Student: The target is a DUF5082 domain-containing protein from Streptococcus: MTRKEQERIEQEHYQAQMQFENFESELNAARGAINQHADYLSDLIAHAAKDAPEQNLASAYAQLAEVVEAFEEIITEKQNTLEELRYEEAKVYRKALEKTGNKSNKPFRLVCVYKWL

The starting binder is an antibody Fv: VH: EVQLQESGPSLVKPSQTLSLTCSVTGDSPYIIAWSWIRKFPGNKLEYMGYITYKGTTYYHPSLKSRISITRDTSKNQHYLQLSSVTTEDTATYYCANGPGAYWGEGTLVTVSA VL: DIVLTQSPATLSVTPGDSVSLSCRASQSVDNFLHWYQQKSHESPRLLIKYANQLASGIPSRFSGSGSGTDFTLSINSVETEDFGMYFCQQRVKLPYTFGGGTKLEIK

Modelled complex:
Amino acid sequence: MTRKEQERIEQEHYQAQMQFENFESELNAARGAINQHADYLSDLIAHAAKDAPEQNLASAYAQLAEVVEAFEEIITEKQNTLEELRYEEAKVYRKALEKTGNKSNKPFRLVCVYKWL
Amino acid sequence: EVQLQESGPSLVKPSQTLSLTCSVTGDSPYIIAWSWIRKFPGNKLEYMGYITYKGTTYYHPSLKSRISITRDTSKNQHYLQLSSVTTEDTATYYCANGPGAYWGEGTLVTVSA
Amino acid sequence: DIVLTQSPATLSVTPGDSVSLSCRASQSVDNFLHWYQQKSHESPRLLIKYANQLASGIPSRFSGSGSGTDFTLSINSVETEDFGMYFCQQRVKLPYTFGGGTKLEIK
Repeated sequence: MTRKEQERIEQEHYQAQMQFENFESELNAARGAINQHADYLSDLIAHAAKDAPEQNLASAYAQLAEVVEAFEEIITEKQNTLEELRYEEAKVYRKALEKTGNKSNKPFRLVCVYKWL
Repeated sequence: EVQLQESGPSLVKPSQTLSLTCSVTGDSPYIIAWSWIRKFPGNKLEYMGYITYKGTTYYHPSLKSRISITRDTSKNQHYLQLSSVTTEDTATYYCANGPGAYWGEGTLVTVSA
Repeated sequence: DIVLTQSPATLSVTPGDSVSLSCRASQSVDNFLHWYQQKSHESPRLLIKYANQLASGIPSRFSGSGSGTDFTLSINSVETEDFGMYFCQQRVKLPYTFGGGTKLEIK
């Protein structure tokens, strides 16, 4: 294994890890913001209910729940995809380190995280 | 105005299934998600999981093989099942609404032979 | 998992004192940090949501500050009913996690 090959392998792995961390942070912030907006809208519904019949209240909460759950499903699916990408990158990285000593394996796979999201 | 109440047995033998019910009463509660949380001896709190209005669940990874959270929206009830319990599952169990603004009174479940 | 470290573990004060409780996260939780009070034989009560928003029905002597990894709960002029346990919780990354708590007790 040449010093340049090892440095390239480590640099590519580091860049992939940084992309995963940035995307995970964005997903976490998105989940937080969705929940925060849901809390705000719930407060507005409760305030409006002081001037309206209670039957409208249940329907409003049900509609809010549908929207929040739709976003939560999207966030969860993207987080699952991110974990799959982390697993595959770790596997590619380990094989790259073994390959530079063995030369039997094929070139690295580069995956753009944002393409999957 | 919104009241949550846990119910179920206070004593469970090891290897059995712990089953709890959360009943919600009062005016028009916020119902987009419901959570189960437990507090161990020594004041450690653990978020166990949730179920949404649509029935989507999340479970803490350490519990995923043994936990089930279900709901009956027509009864305003949510249910916790925790299988294969050990003495380490002894805790006070709480249900809470999604934002965590409303909590049940809590129920102590002791797992003992 | 995101670890929340609360300090001090115990804080002994006289009613009328002003105090601050610390919660530190092992990674950024942005502003998605909440504070709970739990008195003996009671359920947790939400005090502060989203780092600095006072929950409904909570006295204004409670306030929260911070963002990212370093958060503070402040109680201006502690009253006798304020003694008990205080927990922080992050709700940004599953599993949601709690701090180990700070016990506020009478000196």

Where do they meet?

Tutor: On helical surfaces with acidic residues such as D39 and E69, amides such as N28 and Q36, and hydrophobic spots such as A65 and V68. Target residues have no prefix, while H: and L: mark the heavy and light chains, each numbered sequentially. All structures and binding effects here are computed, not measured. Each candidate is compared with the template, the best design so far.

Student: H:S28 grazes Y61, H:T56 hydrogen-bonds to E69, L:F32 lies against A29, G32 and A33, and L:K93 pairs with E24 and touches N28. Do H:S28D, H:T56D, L:F32H and L:K93R together weaken the interaction?

Tutor: Yes, severely, in the prediction, and no reliable pose emerges. An aspartate beside E69 may be repelled, though any of these changes could contribute.

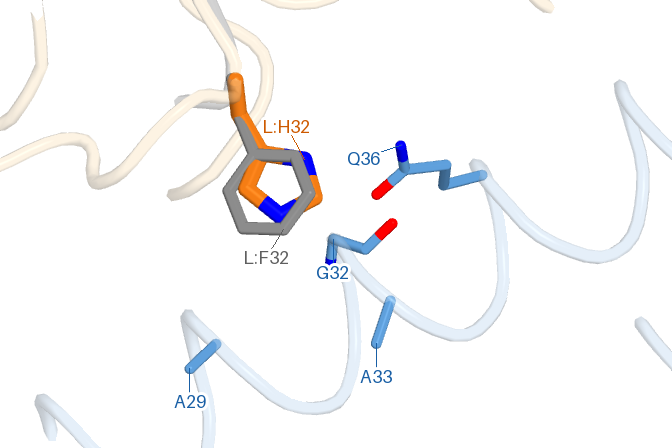
L:F32H overlaid on the template's pose near A29, G32 and A33, with the old side chain gray, the new orange and target residues blue. Dashes in these pictures mark polar contacts in a single prediction; the text follows the consensus of the predictions, so the two can differ.

Student: H:Y53 touches A65, H:G55 and L:N31 skim E69 and Q36 respectively, and L:Y50 contacts Q36 and hydrogen-bonds to D39. Do H:Y53R, H:G55S, L:N31L and L:Y50R weaken or strengthen the grip?

Tutor: They greatly weaken the predicted grip, leaving the pose uncertain. Adding arginines against an acidic surface seems not to be enough.

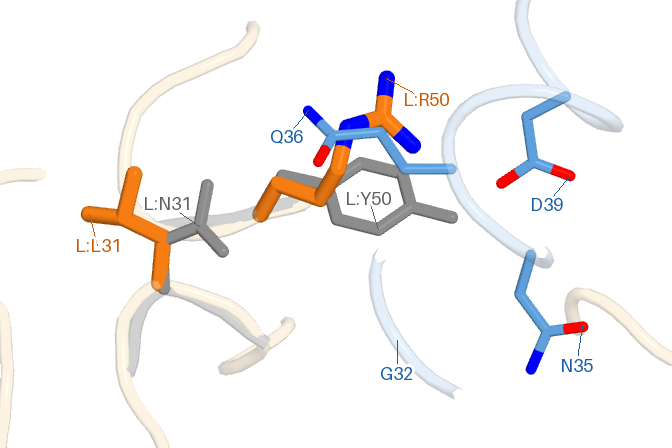
L:Y50R and L:N31L overlaid on the template's pose near Q36 and D39.

Student: L:V29 has no steady contact, and L:Y50 still meets Q36 and D39. Is binding worse or better with L:V29I and L:Y50D?

Tutor: Better, as modelled, so this becomes the template. L:I29 stays off the target, while L:D50 and L:N31 hydrogen-bond to Q36, L:F32 packs against it, and L:K49 gains a salt bridge to D39. That polar network may explain the gain, though neither change is isolated.

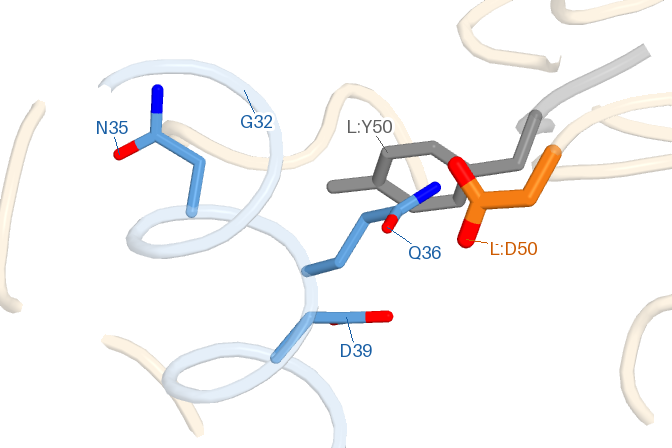
L:Y50D beside Q36 and D39.

Student: H:T52 hydrogen-bonds to E69, and L:K93 rests on N28. Do H:T52I and L:K93I weaken the interaction?

Tutor: Yes, the predicted loss is large, with no dependable pose. Isoleucine lacks threonine's hydroxyl, which may leave E69 short of a partner.

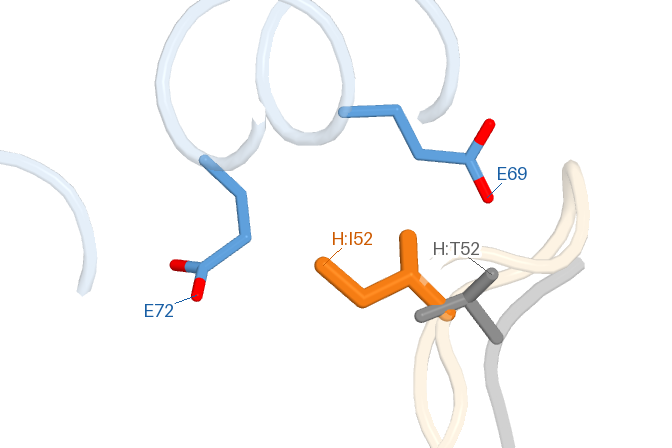
H:T52I near E69 and E72.

Student: H:I32 covers A65 and V68. What does H:I32V do to the grip?

Tutor: The computed grip is essentially unchanged, and the template stays. Valine reaches only V68, so the A65 contact appears dispensable here.

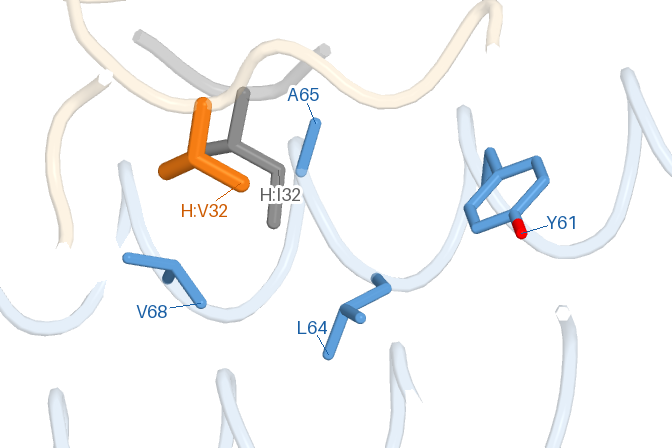
H:I32V near A65 and V68.

Student: H:Y53 sits on A65, and L:N31 hydrogen-bonds to Q36. Is binding worse or better with H:Y53L and L:N31P?

Tutor: Much worse, by prediction. H:L53 touches A62 and A65, and L:Y96 bonds to N35, but L:P31 loses Q36 and H:I32 loses V68. Those losses plausibly outweigh the gains.

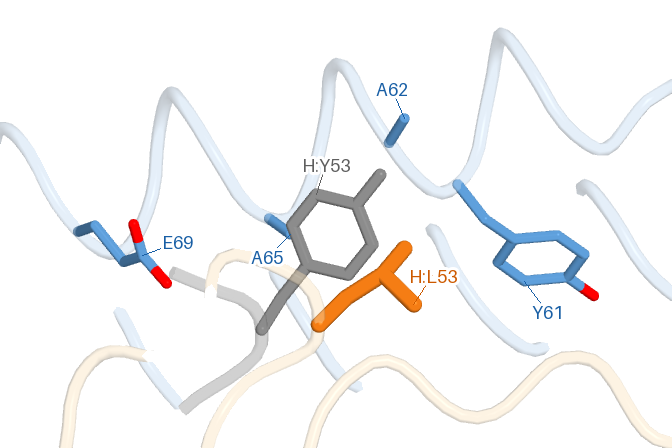
H:Y53L near A62 and A65.

Student: H:Y53 meets A65, L:D50 bonds to Q36, L:K93 touches N28, and L:L94 leans on R31. Do H:Y53P, L:D50L, L:K93S and L:L94E weaken the interaction?

Tutor: Yes, it is expected to weaken sharply, and the pose is unresolved. Proline may distort its loop, and leucine's side chain cannot hydrogen-bond to Q36, but the causes are entangled.

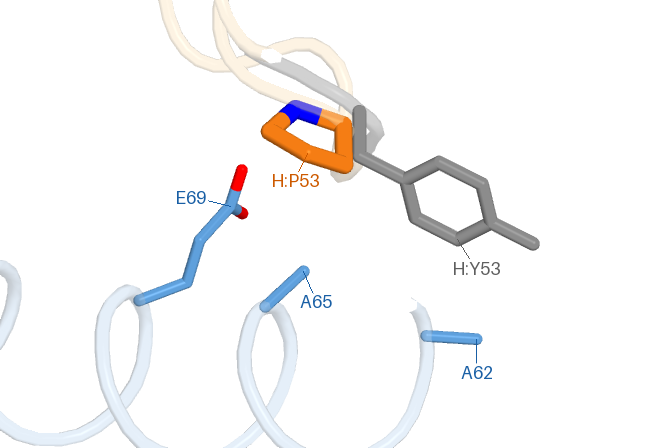
H:Y53P overlaid on the template's pose near A62, A65 and E69.

Student: H:Y30 lies against S42, and H:Y50 brushes E72. Do H:Y30I and H:Y50F weaken or strengthen the grip?

Tutor: They weaken it greatly in the model, which finds no convincing pose. Both remove a hydroxyl and H:Y30I also removes a ring, so polarity or shape could be responsible.

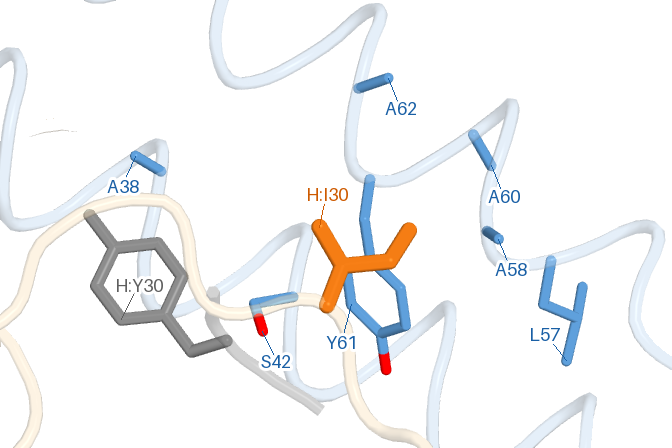
H:Y30I overlaid on the template's pose near A38, S42 and Y61.

Student: L:V92 touches N28. Is binding worse or better with L:V92I?

Tutor: Neither; predicted binding is about the same, so the template stays. Isoleucine keeps N28, while H:Y53 slips off A65. The extra carbon seems to add little.

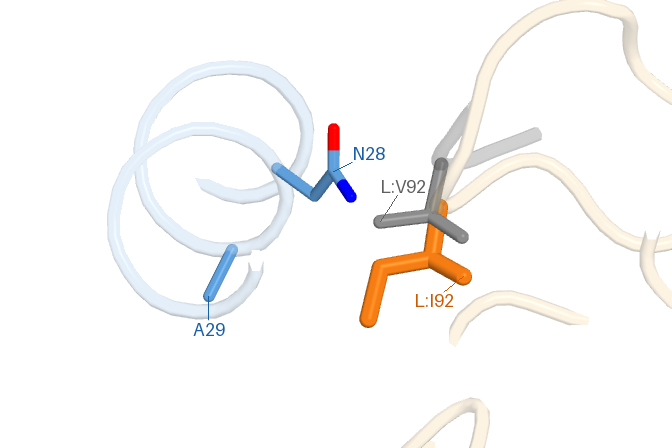
L:V92I near N28 and A29.

Student: L:N31 and L:D50 both hydrogen-bond to Q36. Do L:N31L and L:D50R weaken the interaction?

Tutor: Yes, heavily, according to the prediction, with no trustworthy pose. This pair also appears in an earlier poor candidate. Leucine gives up an amide and arginine may fit badly, but they are never separated.

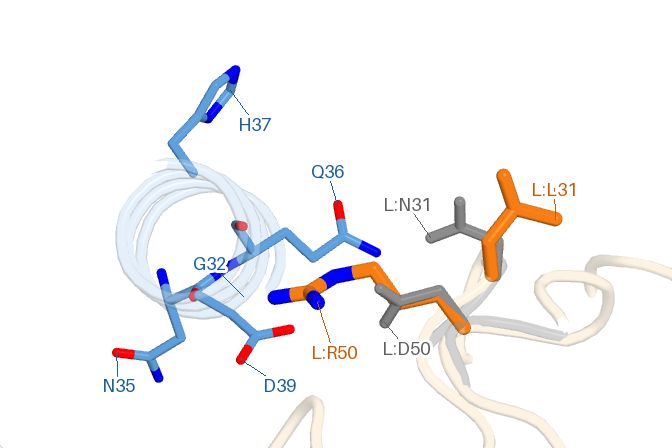
L:D50R and L:N31L overlaid on the template's pose near Q36 and D39.

Student: H:I31 makes no lasting contact, and L:K93 meets N28. How do H:I31F and L:K93S affect the grip?

Tutor: The modelled grip is far weaker and the pose unclear. Serine may be too short for N28, or phenylalanine may disturb the heavy-chain loop.

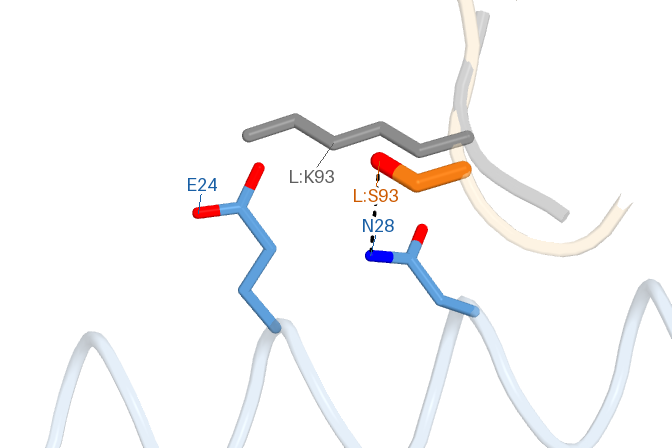
L:K93S near E24 and N28.

Student: Back at L:V92, against N28, is binding worse or better with L:V92L?

Tutor: Better, in the prediction, and it becomes the template. Leucine keeps N28, and H:Y50 now packs against E72. Since isoleucine gives no gain, branching farther from the backbone may matter more than size, though the local contacts don't explain it.

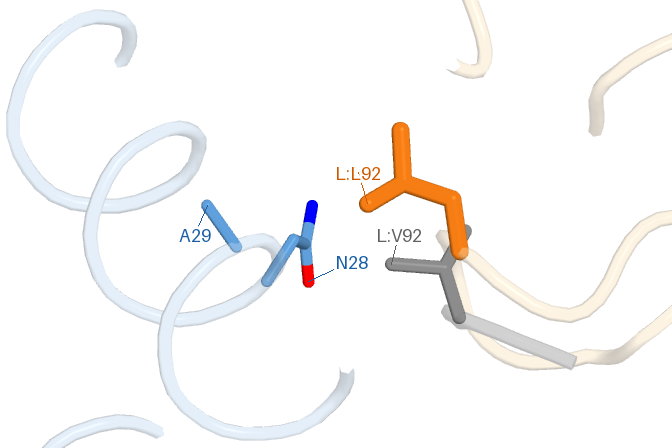
L:V92L near N28 and A29.

Student: H:T52 bonds to E69, H:P99 grazes D39, L:F32 covers G32, A33 and Q36, and L:K93 touches N28. Do H:T52A, H:P99L, L:F32V and L:K93T weaken the interaction?

Tutor: Yes, the computed interaction is far weaker, and the pose shifts. H:L99 packs on D39, and L:T93 bonds to the backbone of N28 and A29. However, H:A52 hardly reaches E69, L:V32 keeps only Q36, and L:N31 and L:D50 lose their Q36 bonds. The new contacts apparently cannot compensate.

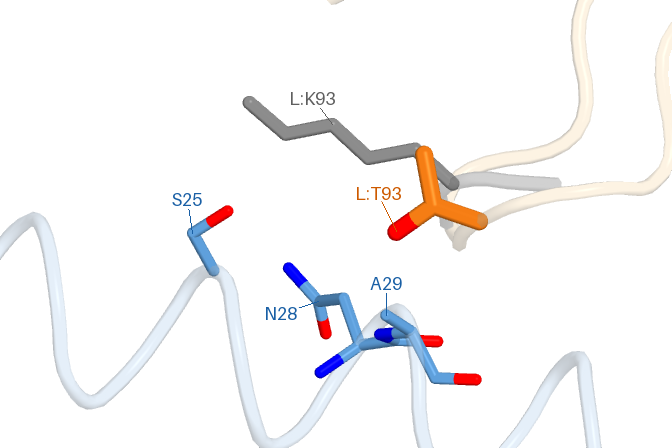
L:K93T near S25, N28 and A29, with the old binder overlaid on the new pose.

Student: H:Y50 now hydrogen-bonds to E72, and L:D50 to Q36. Do H:Y50L and L:D50N weaken or strengthen the grip?

Tutor: They are predicted to weaken it greatly, with no settled pose. Asparagine can still hydrogen-bond but leucine's side chain cannot, so losing the bond to E72 is a reasonable suspect.

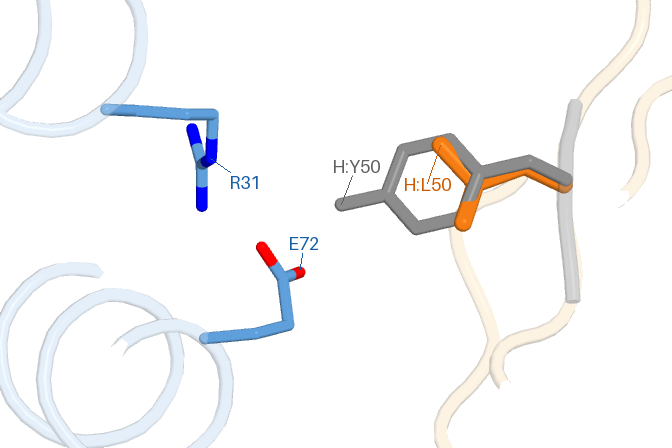
H:Y50L overlaid on the template's pose near R31 and E72.

Student: H:K54 pairs with E66 and touches E69, H:P99 skims D39, L:D50 bonds to Q36, and L:L94 meets R31. Is binding worse or better with H:K54F, H:P99A, L:D50S and L:L94I?

Tutor: Far worse, as computed, and the pose is doubtful. Phenylalanine cannot form the E66 salt bridge, which may be part of the cost.

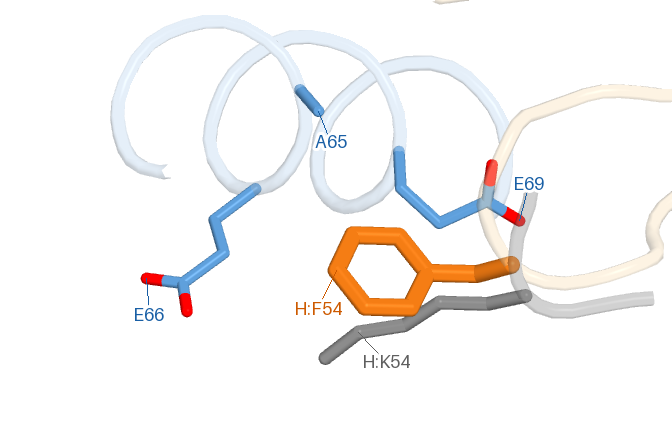
H:K54F near E66 and E69.

Student: H:A33 has no steady contact, H:P99 grazes D39, L:F32 covers G32, A33 and Q36, and L:D50 bonds to Q36. Do H:A33Y, H:P99K, L:F32Y and L:D50Y weaken the interaction?

Tutor: No, the predicted interaction tightens, giving a new template. H:Y33 hydrogen-bonds to N35 and E72, H:K99 forms a salt bridge with D39, and L:Y32 bonds to the backbone of G32 and A33. The restored L:Y50 packs against Q36 and D39. The hydrogen bonds to Q36 disappear, as does H:T56's to E69, so the new polar contacts probably more than replace them. No single change can take the credit.

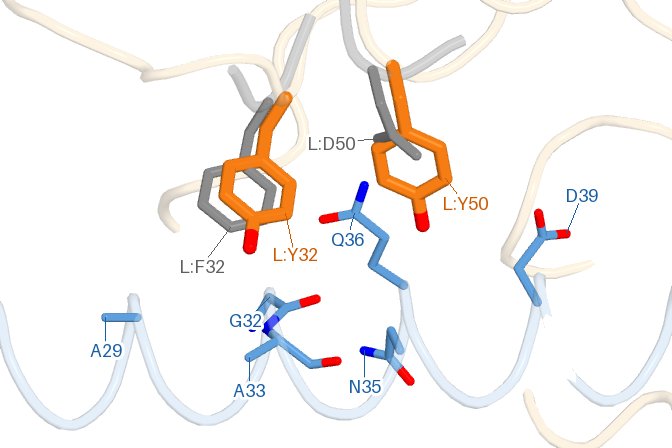
L:F32Y and L:D50Y near G32, A33, Q36 and D39.

Student: Which design is best overall?

Tutor: That last candidate: VH: EVQLQESGPSLVKPSQTLSLTCSVTGDSPYIIYWSWIRKFPGNKLEYMGYITYKGTTYYHPSLKSRISITRDTSKNQHYLQLSSVTTEDTATYYCANGKGAYWGEGTLVTVSA VL: DIVLTQSPATLSVTPGDSVSLSCRASQSIDNYLHWYQQKSHESPRLLIKYANQLASGIPSRFSGSGSGTDFTLSINSVETEDFGMYFCQQRLKLPYTFGGGTKLEIK

It carries H:A33Y, H:P99K, L:V29I, L:F32Y and L:V92L. It is predicted to bind far better than the start, with moderate confidence in the interface.

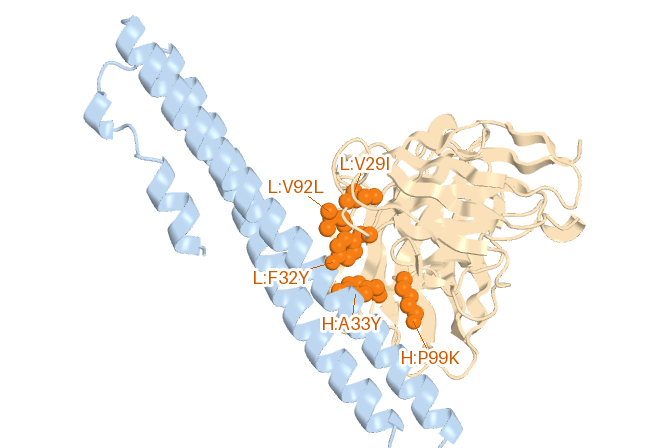
The final complex, with the target pale blue, the binder pale orange and side chains differing from the start as orange spheres.

Student: What does this target want from a binder?

Tutor: The predictions favor hydrogen-bond donors and positive charges placed precisely at its acids: H:Y33 and H:Y50 at E72, H:T52 at E69, H:K54 at E66, H:K99 at D39, and L:K49 at D39 and D43. They favor tyrosine at L:32, reaching the helix backbone, and nonpolar packing from H:Y30 near Y61 and H:I32 at V68, where valine also serves. Against N28, leucine at L:92 is preferred to valine or isoleucine, and is the only gain traced to a single change. Beside Q36, L:50 can be aspartate or tyrosine, depending on context.

They disfavor stripping polar groups from the partners of E66, E69 and E72, putting arginine at L:50, and replacing L:K93. Those warnings are tentative, because each rests on candidates with several changes.